Variants of a nanobody against a GIY-YIG nuclease family protein

Our target was a small GIY-YIG nuclease family protein from Pseudomonadota. The site was one of its helices, together with the loop that follows it and the strands alongside.

Here is the target's sequence: MPYYIYRVKSFAGLQKLAEHGAFAPASAQAKILRTGLDAGTRDKIKVIFAENELQAEDLLCQVREPGPPGEE

And here is the starting binder, a nanobody of 117 residues: QLQLVESGGGLVQAGGSLRLSCTASGSSTAMGWFRQGPGKEREFVASINVRDGRTYYVDSVKGRFTISRDNAKNTLYLQMNSLKSEDTAVYYCAAFTFSDHGLKTHWGKGTRVTVSS

Predicted starting complex, target first:
Amino acid sequence: MPYYIYRVKSFAGLQKLAEHGAFAPASAQAKILRTGLDAGTRDKIKVIFAENELQAEDLLCQVREPGPPGEE
Amino acid sequence: QLQLVESGGGLVQAGGSLRLSCTASGSSTAMGWFRQGPGKEREFVASINVRDGRTYYVDSVKGRFTISRDNAKNTLYLQMNSLKSEDTAVYYCAAFTFSDHGLKTHWGKGTRVTVSS
């Protein structure tokens, strides 16, 4: 089961950057990628453990349910 | 081609200190240090953003190691304090360039650090 690295862009854009078989190399590459991001960016580098890219992207795009019905 | 030359490795007793240097022949987006111990995979140690100086460390070295850079000399440093036997490794300087074609990594040849107990 791989560790995926994604760049999560503003407005829910996702860009797969890498995959690794273990956490240590994934975490290391994520730190390198974060180091290279511009200081003012809203982009995030995420490491996600998933069975495949479809599951990884589904988890990253998961939308939290709206508040209880009847509230504004 | 980007050239990276490390120096400063050696033999030191546990609890001691050592300072590594790496001179780069060109510019990069980020620089960092990696290490490889006997029979182990290469692991991340620390990185620094070339423009703004933001730093990242692996948890096992936080508070003991300090990465820094002299922009004028294009030289990267790693100050290693409170050294432990587990820090024994070949230390590699790395430089990272980010382009339209992705991340490109440039490696030095490494400098050996041996920490005796």

I'll number each chain sequentially, without an antibody numbering scheme. Every structure and binding effect here was inferred by computation rather than observed. Each design was made from, and compared with, the best one so far, which I'll call the working design.

We began with D52S, at a binder aspartate that only grazed the target's Ala39. Applied to this binder, the edit yielded a looser predicted complex. The variant could not be placed reliably, and so faint an original contact hardly explained the loss.

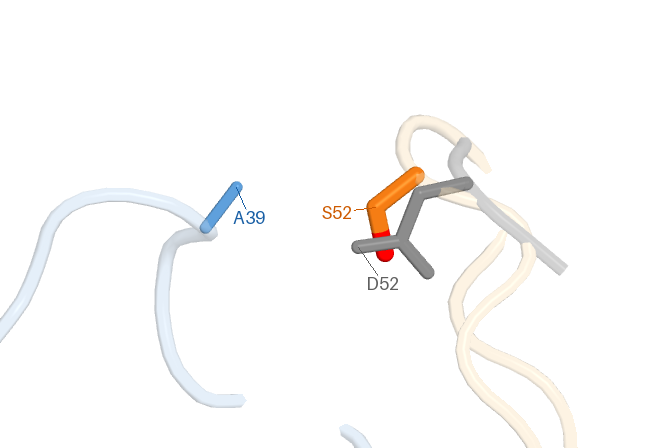
Here is D52S near target Ala39, with the old side chain in gray, the new one in orange and the target in blue. Each close-up shows one of several predicted models, with close polar atoms joined by dashes; only those that persist from model to model count as bonds in the text.

N49H replaced an asparagine that lay against target Thr35 and hydrogen-bonded to its backbone. Compared with the working design, it was predicted to reduce affinity sharply. No dependable pose emerged, but the larger histidine ring probably could not reproduce that bond's geometry.

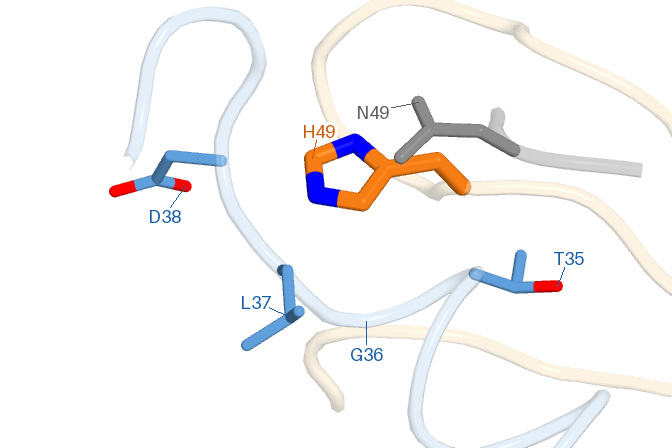
N49H is shown with target Thr35, Gly36, Leu37 and Asp38.

D52V returned to the aspartate beside target Ala39. This variant was expected to bind worse, and its placement was uncertain. With both a polar and a hydrophobic replacement falling behind, the aspartate may have been helping to shape the binder's own loop.

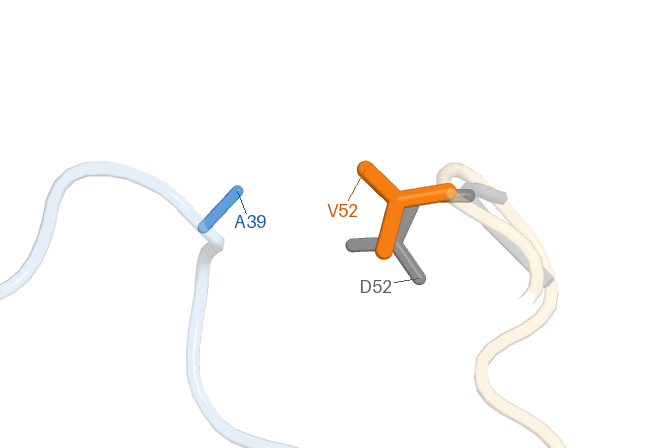
D52V appears beside target Ala39.

R54N shortened an arginine that hydrogen-bonded to the target backbone at Arg34 and Leu37. In the prediction, it yielded a looser binder. The new contacts were unresolved, though asparagine presumably lacked the reach for those carbonyl oxygens.

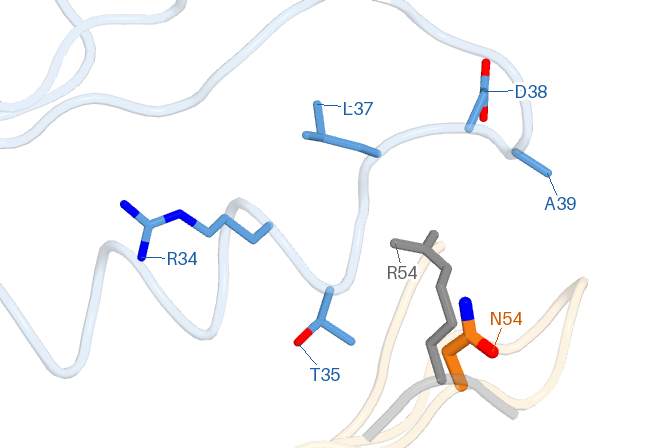
R54N is drawn with target Arg34, Thr35, Leu37, Asp38 and Ala39.

I48H changed an isoleucine in marginal contact with target Thr35. It was predicted to reduce affinity. There was no trustworthy pose to inspect, but an isoleucine here usually faces into the nanobody, so histidine may have disturbed the support for neighboring interface residues.

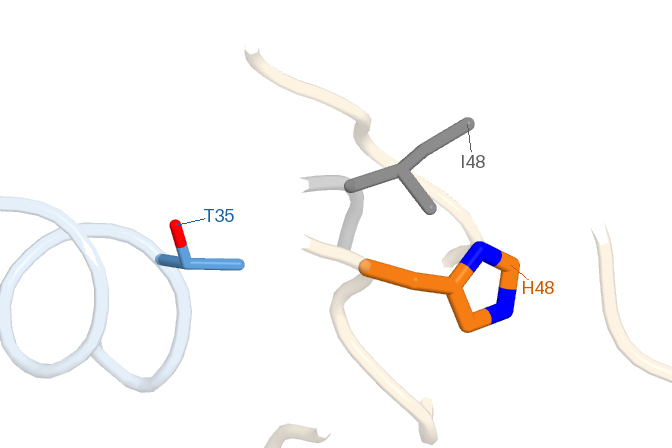
I48H is shown near target Thr35.

R51K altered the arginine that formed a salt bridge with target Asp38. The variant was expected to bind about equally well, and it was not carried forward. Lysine kept the bridge, suggesting that either positive side chain could serve. Binder Thr105 also gained a hydrogen bond to target Gln29, without evident benefit.

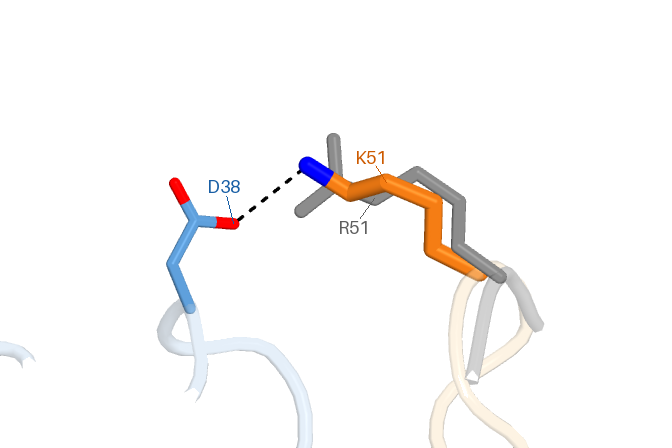
R51K appears with target Asp38, the old binder laid onto the new pose.

K104S replaced a lysine that had no consistent contact with the target. It yielded a tighter predicted binder and became the working design. Serine had no regular partner either, but elsewhere binder Ser47 settled against target Ile32 and binder Phe96 against target Gln29, while binder Ala30 lost its packing with target Thr35. The benefit seemed indirect, perhaps a change in how the nanobody sat on the helix.

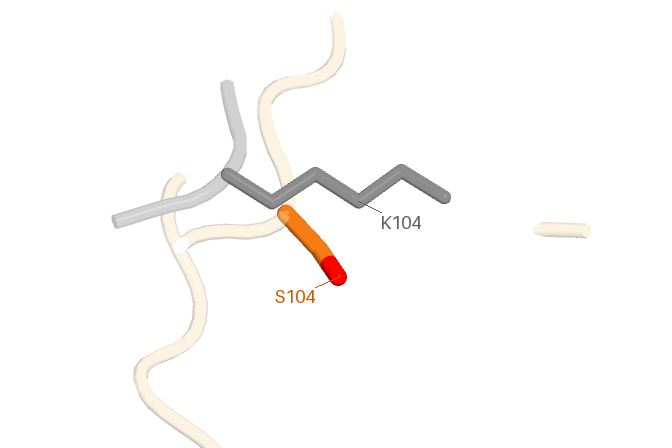
K104S is shown with the old binder laid onto the new pose and no target residue near enough to draw.

With Ser104 in place, S47K changed the serine that touched target Ile32 and Thr35 and hydrogen-bonded to the latter. It was predicted to reduce affinity greatly. No reliable complex emerged; a long, charged lysine probably had no room where a small hydroxyl had met the helix.

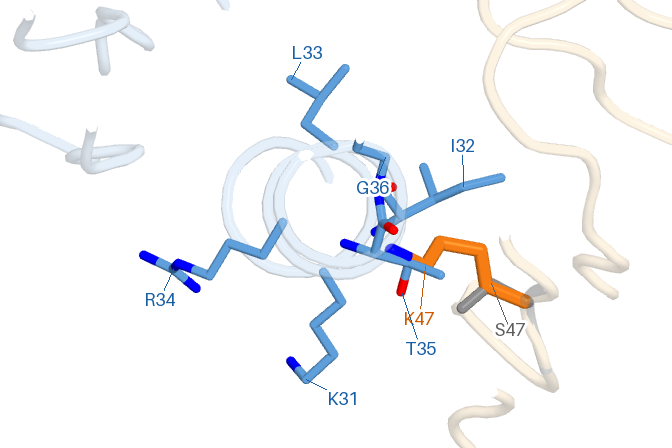
S47K is laid onto the earlier design's pose, beside target Lys31 through Gly36.

A30K replaced an alanine that brushed target Ile32 and Gly36. This variant was expected to bind far worse. Its contacts could not be assigned, but crowding was again plausible: a residue that makes little contact may still have little space.

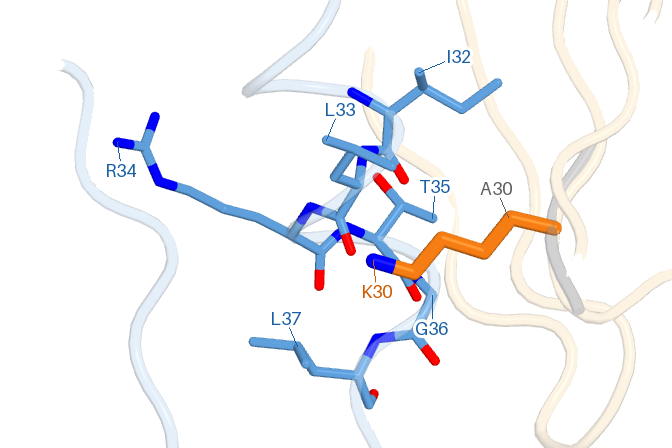
A30K is laid onto the earlier design's pose, beside target Ile32 through Leu37.

F98R exchanged a phenylalanine resting on target Leu33 and Gly36. The modelled result was a much looser binder. It had no convincing pose, and I would infer that a charged arginine was a poor substitute for a ring on this nonpolar surface.

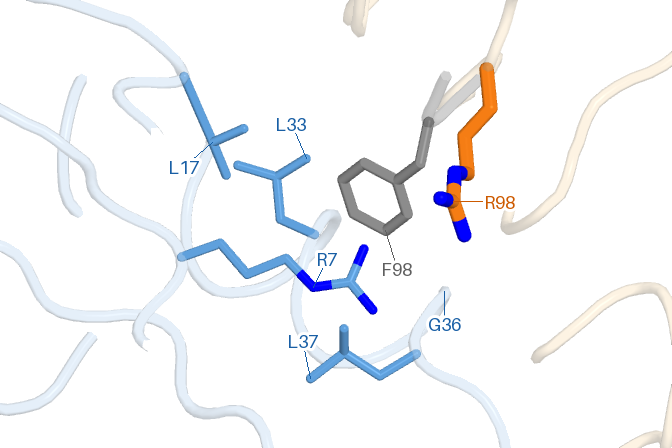
F98R is drawn with target Arg7, Leu17, Leu33, Gly36 and Leu37.

T105N changed a threonine that just reached target Gln29. It was predicted to preserve affinity, so the working design kept its threonine. Asparagine made the same glancing contact, as might be expected for similar polar residues at the rim of an interface.

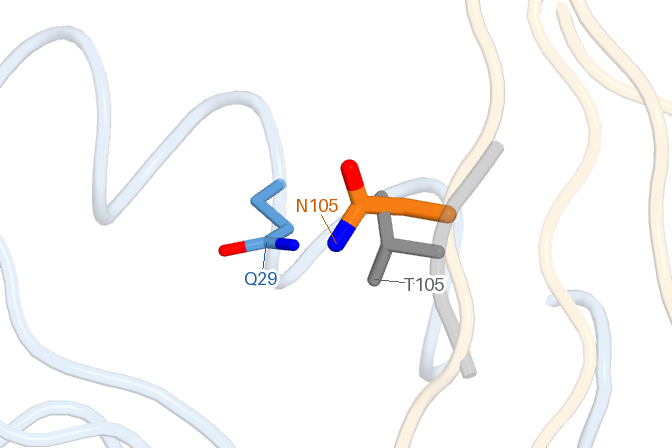
T105N appears next to target Gln29.

T29N replaced a threonine that sat against target Gly36. The variant was expected to bind better, and Asn29 joined Ser104 in the working design. Asparagine itself only skimmed Gly36, but binder Phe98 gained packing against target Leu17, and the backbone of binder Asp100 gained a hydrogen bond to target Gln15. Easing one contact may have let the binder's third loop settle toward the target's strands.

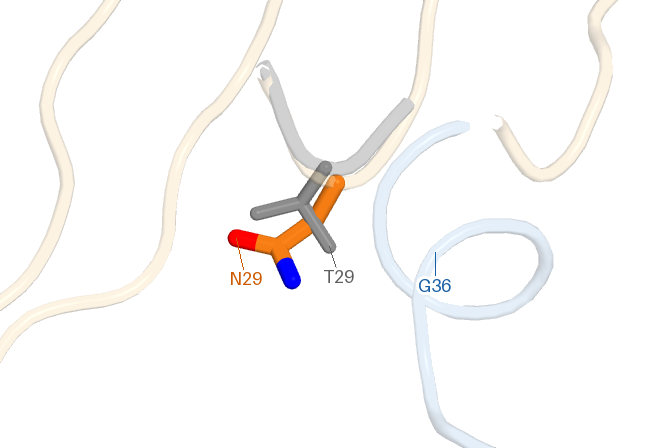
T29N is shown beside target Gly36.

F98T removed the ring that now lay among target Leu17, Leu33, Gly36, Leu37 and Ile45. It yielded a far looser predicted binder, with no well-defined placement. Since a long, charged residue and a short, polar one had both fared badly, the broad hydrophobic surface of phenylalanine was probably what mattered.

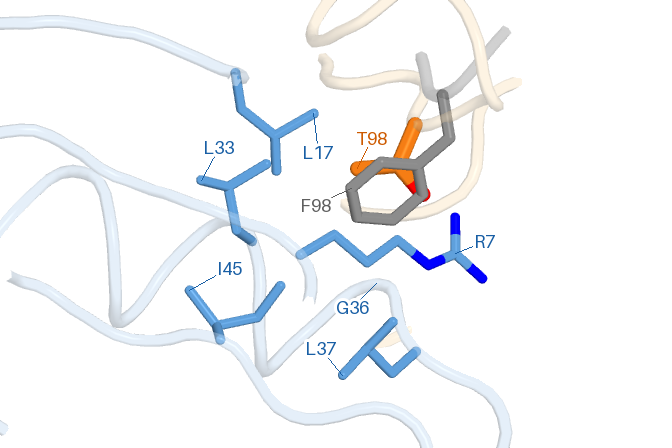
F98T is drawn with target Arg7, Leu17, Leu33, Gly36, Leu37 and Ile45.

N49D altered the asparagine that rested on target Thr35 and by now hydrogen-bonded to the backbone of both Thr35 and Leu37. It was predicted to reduce affinity severely, and the pose was uncertain. Aspartate matches asparagine in size but cannot donate a hydrogen bond to a carbonyl. Together with the histidine result, that suggested a need for both the amide's shape and its chemistry.

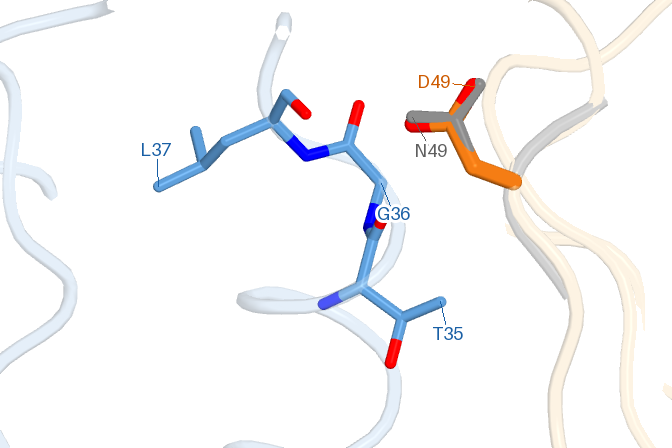
N49D is laid onto the earlier design's pose, with target Thr35, Gly36 and Leu37.

G102R added a side chain at a glycine that lightly touched target Gln15, Lys16 and Leu17. This variant was expected to bind much worse. Without a credible pose, I can only suggest crowding, loop strain or repulsion from target Lys16.

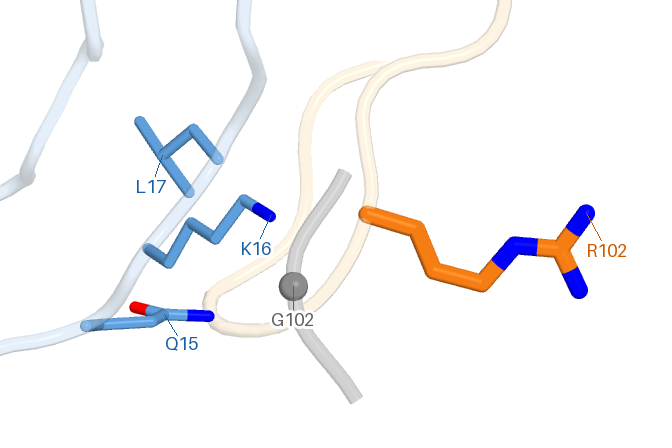
G102R appears with target Gln15, Lys16 and Leu17.

G102W put tryptophan at that same glycine, beside the same target strand. The edit yielded a far looser binder in the prediction. Tryptophan merely grazed target Gln15. Binder Ala30 regained packing with target Thr35, but binder Phe44, Tyr56 and Phe98 lost theirs with target Ile32, Lys31 and Leu17, respectively. Charge could not explain both results here, so the loop probably depended on glycine's small size or backbone freedom.

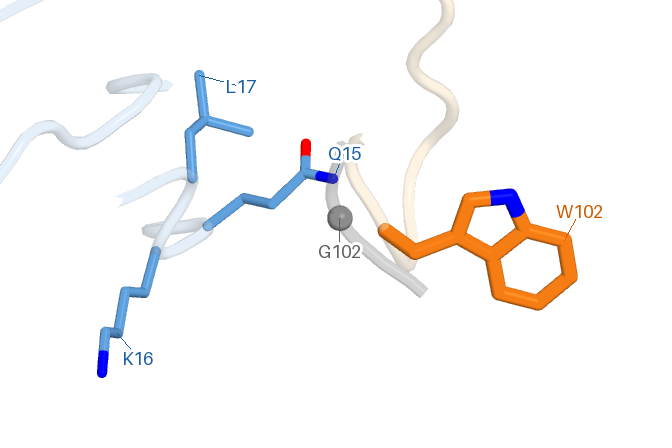
G102W appears with target Gln15, Lys16 and Leu17.

The best design overall carried T29N and K104S. It was predicted to bind far better than the start, with moderate confidence in its modelled interface.

Here is its sequence: QLQLVESGGGLVQAGGSLRLSCTASGSSNAMGWFRQGPGKEREFVASINVRDGRTYYVDSVKGRFTISRDNAKNTLYLQMNSLKSEDTAVYYCAAFTFSDHGLSTHWGKGTRVTVSS

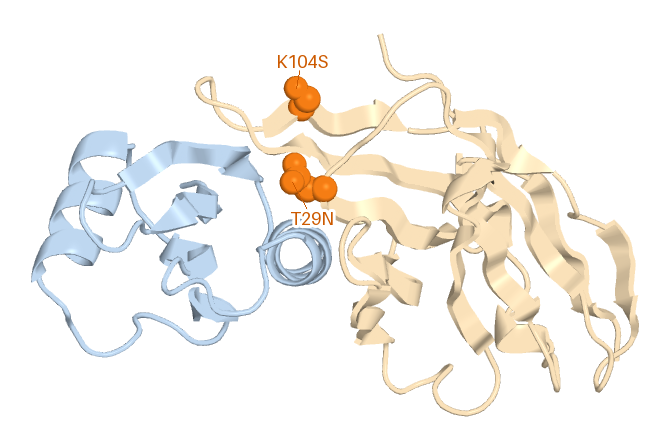
The whole final complex shows the target in pale blue and the binder in pale orange, with side chains that differ from the start as orange spheres.

So what did this target want from a binder? The predictions favored aromatic cover for its hydrophobic surface: binder Phe34, Phe44 and Phe96 around target Ile32, and binder Phe98 and Leu103 against target Leu17 and Leu33. Of these, only Phe98 was varied, and it tolerated neither replacement.

Around the end of the helix, they favored precisely placed polar groups: a small hydroxyl at binder position 47 for target Thr35, an amide at 49 and a long arginine at 54 for the target's backbone, and arginine or lysine at 51 for target Asp38. On the strand side, the backbone of binder Ser99 and Asp100 hydrogen-bonded to target Gln15.

In the binder's supporting positions, the predictions preferred Asn29 and Ser104, with Ile48 and Asp52 left alone. Above all, they argued against large side chains at Ala30, Ser47 or Gly102, and against giving up the amide of Asn49 or the ring of Phe98.